Reshaping a nanobody against an Acetobacter DUF736 protein

The surface covered by this nanobody consisted mostly of beta strands, with a short stretch of loop, and it mixed aromatic, aliphatic and charged side chains. It belongs to a DUF736 domain-containing protein from Acetobacter.

Target sequence: MPRYQATLTRNQAGRYQGTVTDQHTGNQIEFPDCSKERKAGRWIVSGKSTTPSLPEWFLEMRSMGDGLFEITATEDRNFLIRFPECEPDEIDGQSGIIGWADDVQLIAARKERAA

Starting nanobody: EVQLLESGGGEVQPGGSLRLSCAASGFTFSFYDMSWYRQAPGKQREWVSTIKADGSTYYAESVKGRFTISRDNAKNTLYLQMSSLRAEDTAVYYCAAIEYFFSDTPSPPEDDMDYWGQGTLVTVKP

The predicted pose of the binder on its target:
């Protein structure tokens, strides 16, 4: 079972929302207000987490065309979770996209000083 | 390569009927909401009807009760059954497609549509 699950859903009012769940602990990062845009012929949906007790995460979903989707979740410049093979699904009666990931990646620290 | 190809247009007397078809290829038809639009000479293109991927249907007020939209996912084909035709229904009719996850209204804005057909002319004689 993959460790992380990402979901992105569209409600009846056409608003987008997402979650990233650590399936081993049940902890969730919530993205309650995401927006869509079209950029270079592709759909993108993105938003920021609003959970007060957690650092801010940024969620982005990109349509790759023909039912193919990729989701990324980043925490500032430190952590990245990639969900490269997301599938359309119905989630709690809403249109949704679901993706799976096994690991979180540490984003390489910027060089603060040159030698 | 994606294609939307309309057919079934022609001339008809007032009160007559026509059935338009839109054959789709190059994409997974069942993932798309499908719509008909029309453009009368000298006018802006207007929304006519939508059938969503889940089968739900929606109509502009001007055609409600006279037009029926349908789809056959096994044949990758969208249909518009037009009845009780009037002179004001004279227009070029276009089919259009948008991936269902990004369609948040029954009548999506034209700029949101992923694909467009070339159109088929319907003429209702005076």
């Amino acid at each position: 079972m993959p460790r992380y699950q990402a979901t992105l859903t569209r409600n009846q009012a056409g608003r987008y929302q997402g979650t990233v769940t650590d399936q081993h602990t049940g902890n969730q990062i919530e993205f309650p207000d995401c927006s869509k845009e079209r950029k270079a012929g592709r759909w993108i949906v993105s938003g920021k987490s609003t959970t007060p007790s957690l650092p801010e995460w940024f969620l982005e979903m990109r349509s790759m065309g023909d039912g193919l989707f990729e989701i990324t979740a980043t925490e500032d410049r430190n952590f990245l979770i990639r969900f490269p093979e997301c599938e359309p699904d119905e989630i709690d009666g809403q249109s949704g996209i679901i993706g799976w990931a096994d690991d979180v990646q540490l984003i390489a620290a910027r060089k603060e000083r040159a030698a | 390569e994606v294609q939307l190809l309309e057919s079934g247009g022609g001339e008809v007397q007032p009160g007559g009927s026509l059935r338009l078809s839109c054959a789709a290829s190059g994409f997974t038809f069942s993932f798309y909401d499908m719509s008909w639009y029309r453009q009368a000479p000298g006018k802006q293109r207007e929304w006519v009807s939508t059938i969503k991927a889940d089968g739900s249907t929606y109509y502009a007020e001007s055609v409600k009760g006279r037009f029926t939209i349908s789809r056959d996912n096994a044949k990758n084909t969208l249909y518009l059954q037009m009845s009780s035709l009037r002179a004001e229904d004279t227009a070029v009719y276009y089919c259009a497609a948008i991936e269902y996850f990004f369609s948040d209204t029954p009548s999506p804005p034209e700029d949101d549509m992923d694909y467009w057909g070339q159109g088929t002319l319907v003429t209702v004689k005076p």

Every structure and outcome here came from computational prediction, and none was measured in a lab. Numbering runs sequentially along each chain, without an antibody scheme. Each variant was compared with the parent, the best design up to that point.

1. Ser103Tyr changed a residue in the binder's CDR3 loop that made a backbone hydrogen bond to target Arg10. The result was a weaker predicted binder than the parent. It could not be placed reliably on the target, perhaps because the position has little room for a ring.

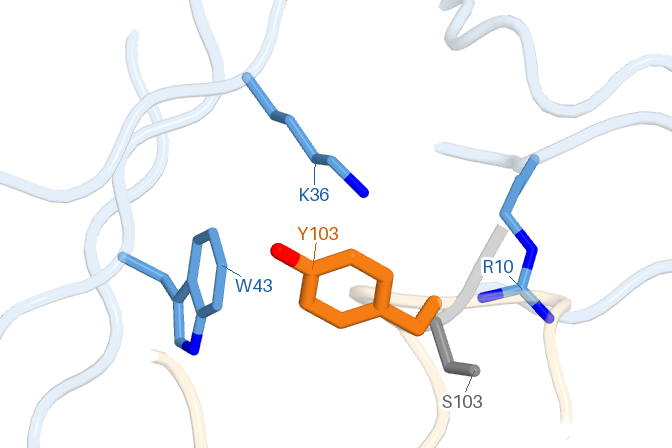
Ser103Tyr, with the old side chain in gray, the new one in orange, and target Arg10, Lys36 and Trp43 in blue. Here and below, any dashes link polar atoms that lie close in one sampled model; some don't hold up in repeat predictions, and the text doesn't count them.

2. Asp54Ser altered a CDR2 residue with no consistent target contact. The prediction marked it as probably a better binder, and it became the parent. Serine made no lasting contact either, so the contacts did not explain the gain.

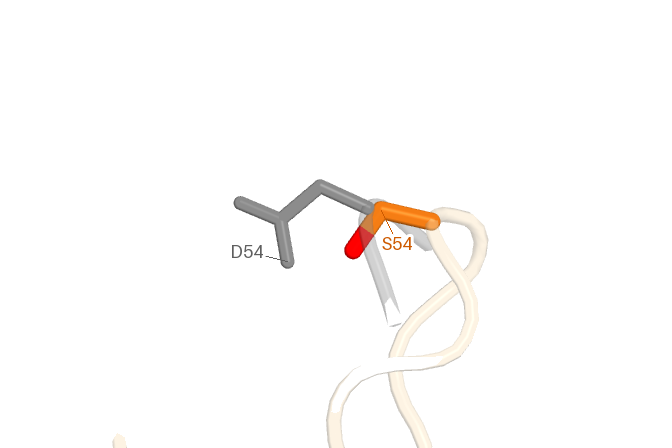
Asp54Ser, with no target residue close enough to draw.

3. Asp114Met replaced a CDR3 aspartate that formed a salt bridge with target Arg38 and a hydrogen bond to Trp43. In the modelled complex, the variant bound more favorably and was carried forward. Methionine lay against target Trp43 and Phe69, an aromatic patch that probably suits a nonpolar chain. The pose also shifted: binder Phe31 reached target Pro88 and Asp89, binder Glu99 traded hydrogen bonds to target Ser63 and Gly67 for contact with Pro88, and binder Thr28 lost its backbone bond to target Asp66.

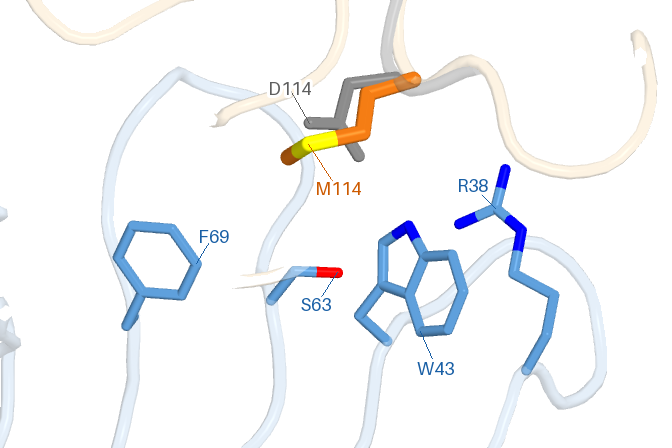
Asp114Met, with the old binder laid onto the new pose, beside target Arg38, Trp43, Ser63 and Phe69.

4. Tyr115Thr exchanged a CDR3 tyrosine that rested on target Gly65 and hydrogen-bonded to the Gly67 backbone. On this prediction, it would make binding weaker. Threonine had no stable contact, probably being too short to reach that loop, and binder residues 98 to 100 rearranged their contacts.

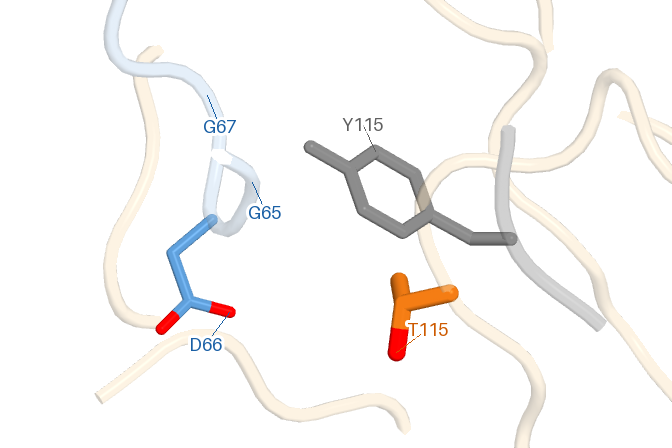
Tyr115Thr beside target Gly65, Asp66 and Gly67.

5. Tyr32Phe removed the hydroxyl from a CDR1 residue that only grazed target Gly67. Of the two designs, the parent was by far the better predicted binder. Phenylalanine settled against target Asp66 and Gly67, and some starting contacts returned, while others with target Trp43, Pro88 and Asp89 disappeared. Leaning toward the loop may have cost contact with the strands.

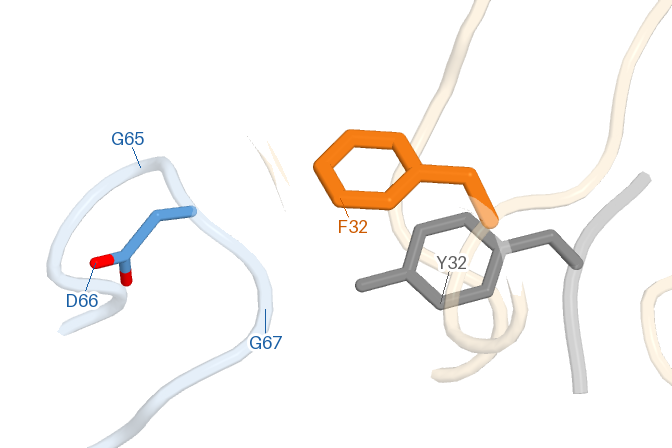
Tyr32Phe near target Gly65, Asp66 and Gly67.

6. Phe31Trp enlarged the CDR1 ring lying against target Pro88 and Asp89. As modelled, the variant seemed to bind less strongly than the parent. Tryptophan touched the same residues, leaving the decline unexplained.

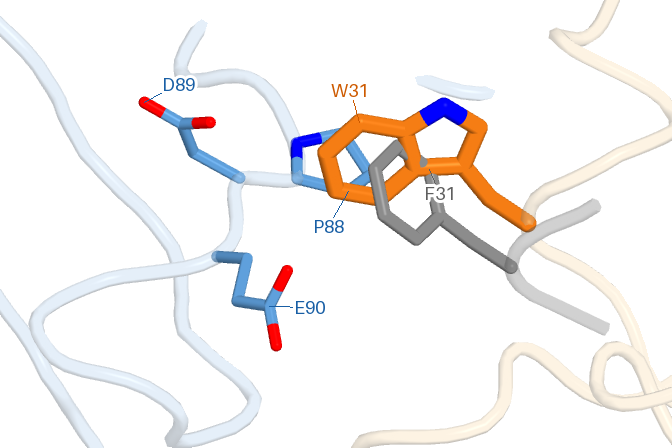
Phe31Trp with target Pro88, Asp89 and Glu90.

7. Tyr115Asn put a small amide in place of the ring that met target Gly65 and Gly67. This gave a far weaker predicted binder. Like threonine, asparagine lost hold of the loop, and binder Tyr100 again lost its backbone bond to target Arg10. A polar group apparently could not stand in for tyrosine's reach.

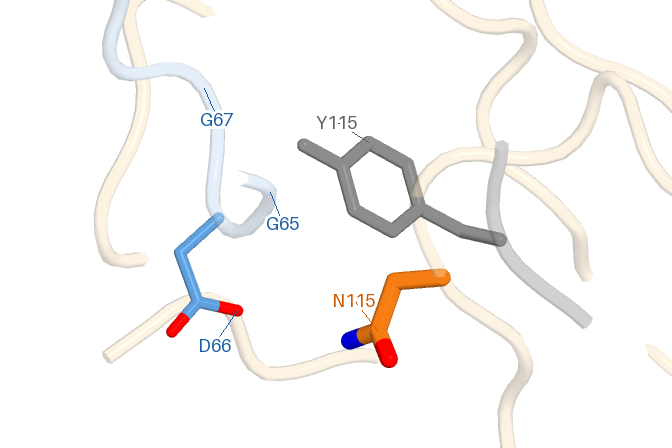
Tyr115Asn beside target Gly65, Asp66 and Gly67.

8. Ser103Trp replaced the serine whose backbone bonded to target Arg10. By computation, this was probably a much worse binder. As with tyrosine, no dependable pose emerged, which again suggested that bulky rings do not fit here.

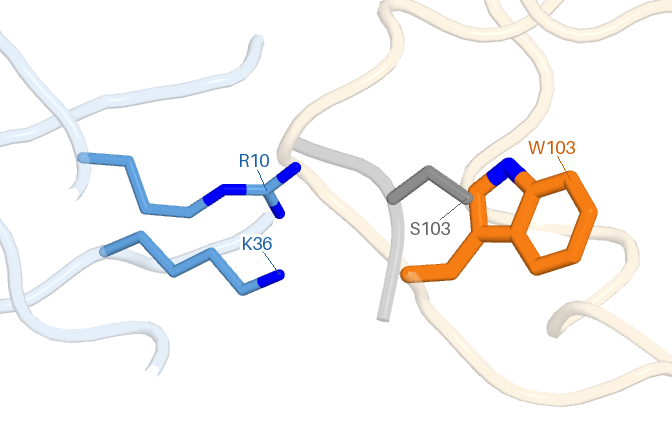
Ser103Trp laid onto the earlier design's pose, with target Arg10 and Lys36.

9. Glu99Asp shortened a CDR3 side chain in contact with target Pro88. In simulation, the variant was predicted to bind far less favorably than the parent. Its placement on the target was uncertain. Since the charge was unchanged, side-chain length or loop shape may have mattered.

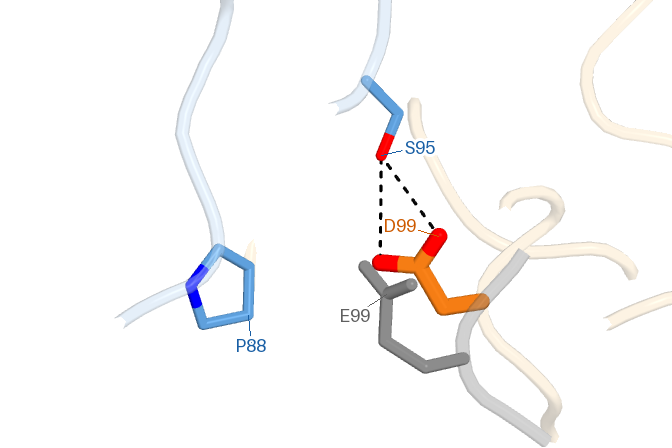
Glu99Asp near target Pro88 and Ser95.

10. Tyr100Lys changed a CDR3 residue that touched target Ser95 and made a backbone hydrogen bond to Arg10. The prediction was for much stronger binding, and the variant became the parent. Lysine kept the same contacts, so they did not account for the gain. Its positive charge might complement target Asp89 and Glu90, though no salt bridge appeared.

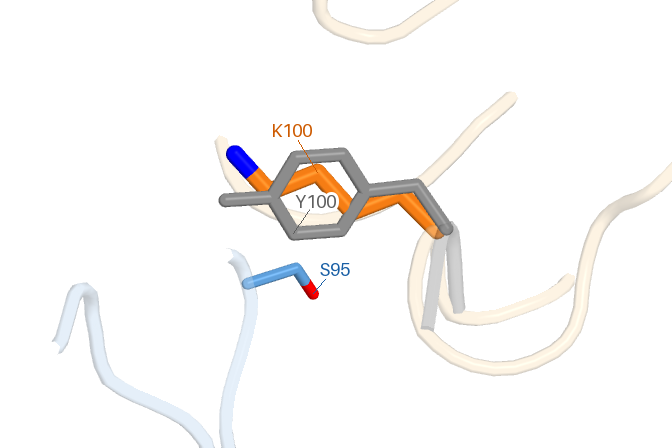
Tyr100Lys beside target Ser95.

11. Asp112Met replaced a CDR3 aspartate that leaned on target Trp43 and made a backbone hydrogen bond to it. Between parent and variant, the better predicted binder was the parent. Methionine preserved those contacts, but binder Asp104 lost its salt bridge to target Arg10. Negative charge may be useful near target Lys36 and Arg38.

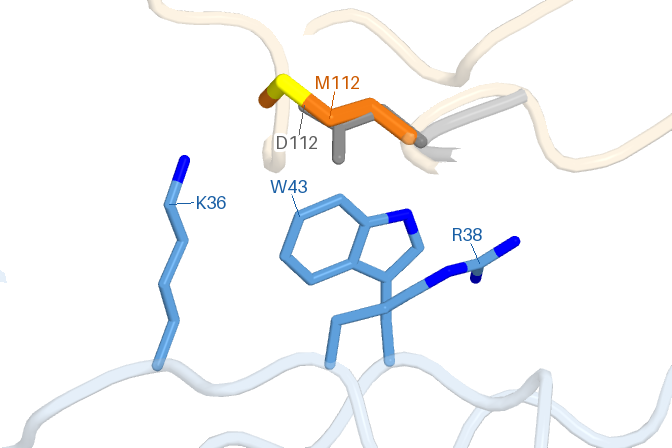
Asp112Met with target Lys36, Arg38 and Trp43.

12. Phe31Asn swapped the ring on target Pro88 and Asp89 for a small polar group. In the model, it appeared to bind less strongly than the parent. Asparagine only brushed Pro88, and binder Phe102 shifted its packing from target Lys36 to Val45. Either change could have contributed.

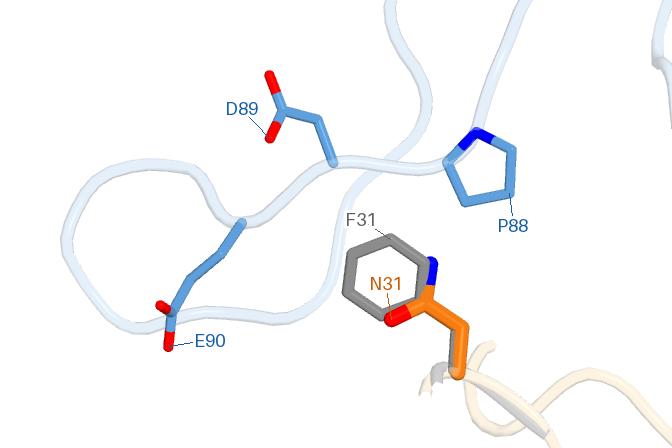
Phe31Asn with target Pro88, Asp89 and Glu90.

13. Phe102Ile altered a CDR3 residue nestled among target Lys36, Trp43, Met61 and Phe69, with a backbone bond to Lys36. It yielded a much weaker computed binder. Isoleucine held on to Lys36 and Trp43 but lost Met61 and Phe69, suggesting that the shorter, branched chain could not fill this hydrophobic site.

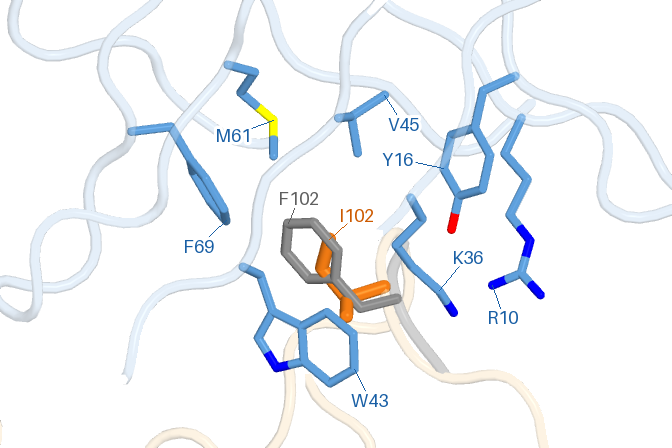
Phe102Ile among target residues including Lys36, Trp43, Met61 and Phe69.

14. Glu99Arg reversed the charge of the residue touching target Pro88. The prediction pointed to a probably far worse binder. Arginine kept Pro88, reached target Phe69 and hydrogen-bonded to the Gly96 backbone, but binder Phe101, Phe102 and Tyr115 each lost some packing. With aspartate also disfavored, both glutamate's size and its charge may have suited the position.

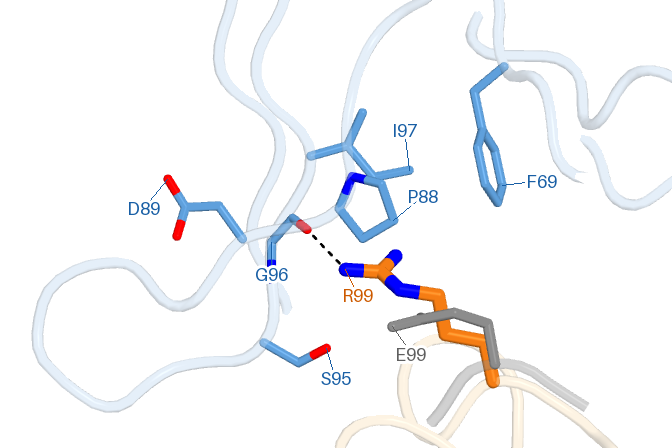
Glu99Arg among target residues including Phe69, Pro88 and Gly96.

15. Lys100Trp put a ring back at the position that touched target Ser95 and bonded to Arg10. In the simulated complex, it was predicted to bind less favorably than the parent. Tryptophan only skimmed those residues, and the backbone hydrogen bond was gone. A flexible, charged chain seemed to suit this spot better than either ring.

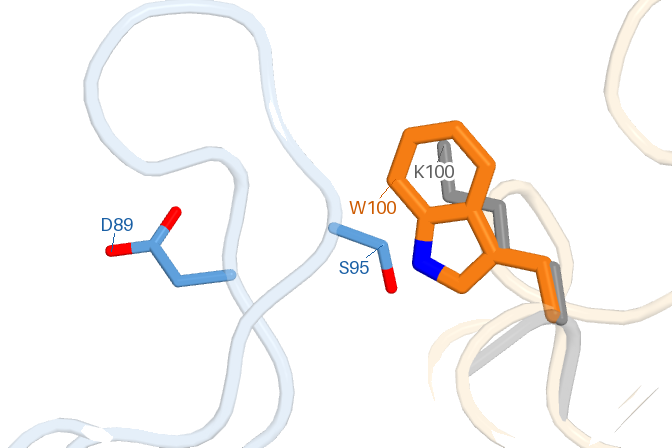
Lys100Trp near target Asp89 and Ser95.

16. Phe31Ser trimmed away the ring resting on target Pro88 and Asp89. On this prediction, binding would be about the same, and the parent was retained. Serine, like asparagine, made only glancing contact with Pro88. The ring therefore looked dispensable, and its loss alone could not explain the asparagine result.

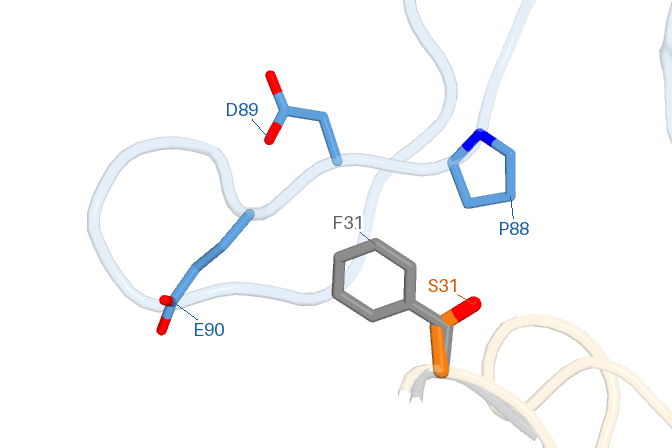
Phe31Ser with target Pro88, Asp89 and Glu90.

17. Asp104Arg reversed a CDR3 charge that formed salt bridges with target Arg10 and Lys36. Of the pair, the parent was the better predicted binder by a wide margin. Arginine scarcely met either residue, probably because attraction had turned into repulsion.

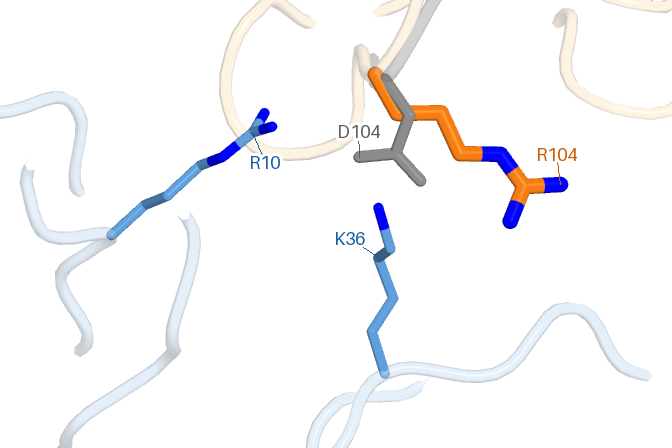
Asp104Arg beside target Arg10 and Lys36.

18. Asp112Arg placed a positive charge on the residue that lay against target Trp43 and bonded to it through the backbone. The modelled variant seemed to bind less strongly than the parent. The Trp43 contacts survived, as they had with methionine, so the missing negative charge was a plausible common cause.

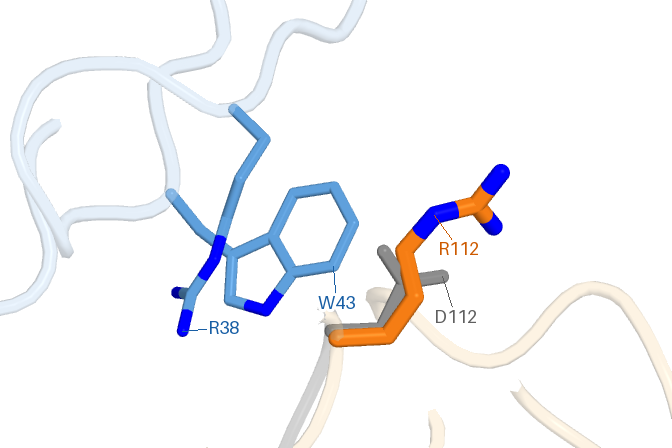
Asp112Arg beside target Arg38 and Trp43.

The best design overall was Asp54Ser + Tyr100Lys + Asp114Met. It was predicted to bind far better than the starting nanobody, with a confidently modelled interface.

Final sequence: EVQLLESGGGEVQPGGSLRLSCAASGFTFSFYDMSWYRQAPGKQREWVSTIKASGSTYYAESVKGRFTISRDNAKNTLYLQMSSLRAEDTAVYYCAAIEKFFSDTPSPPEDDMMYWGQGTLVTVKP

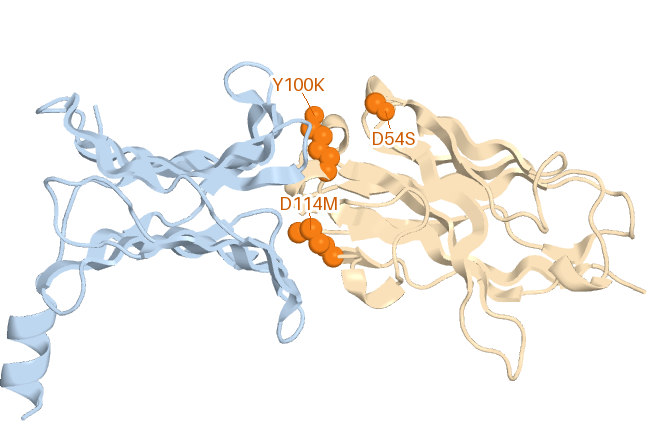
The final complex, with the target in pale blue, the binder in pale orange, and binder Ser54, Lys100 and Met114 as orange spheres.

Against this target, the predictions favored an interface carried by CDR3, with aromatic side chains at its center. Binder Phe102 needed its ring to reach target Met61 and Phe69. Binder Phe101, which was never varied, sat among target Leu8 to Arg10, Tyr16, Met61 and Ser95 to Ile97. Methionine at binder position 114 suited target Trp43 and Phe69, and tyrosine at 115 reached the target's Gly65 to Gly67 loop.

Around that core, the predictions favored binder Asp104 facing target Arg10 and Lys36, along with aspartate at 112, glutamate at 99, lysine at 100 and a small serine at 103. Outside CDR3, they preferred tyrosine at 32 and serine at 54, and accepted phenylalanine or serine at 31. The substitutions to avoid were large rings at 103, shorter side chains at 99, 102 or 115, arginine at 99, 104 or 112, and removal of the Tyr32 hydroxyl.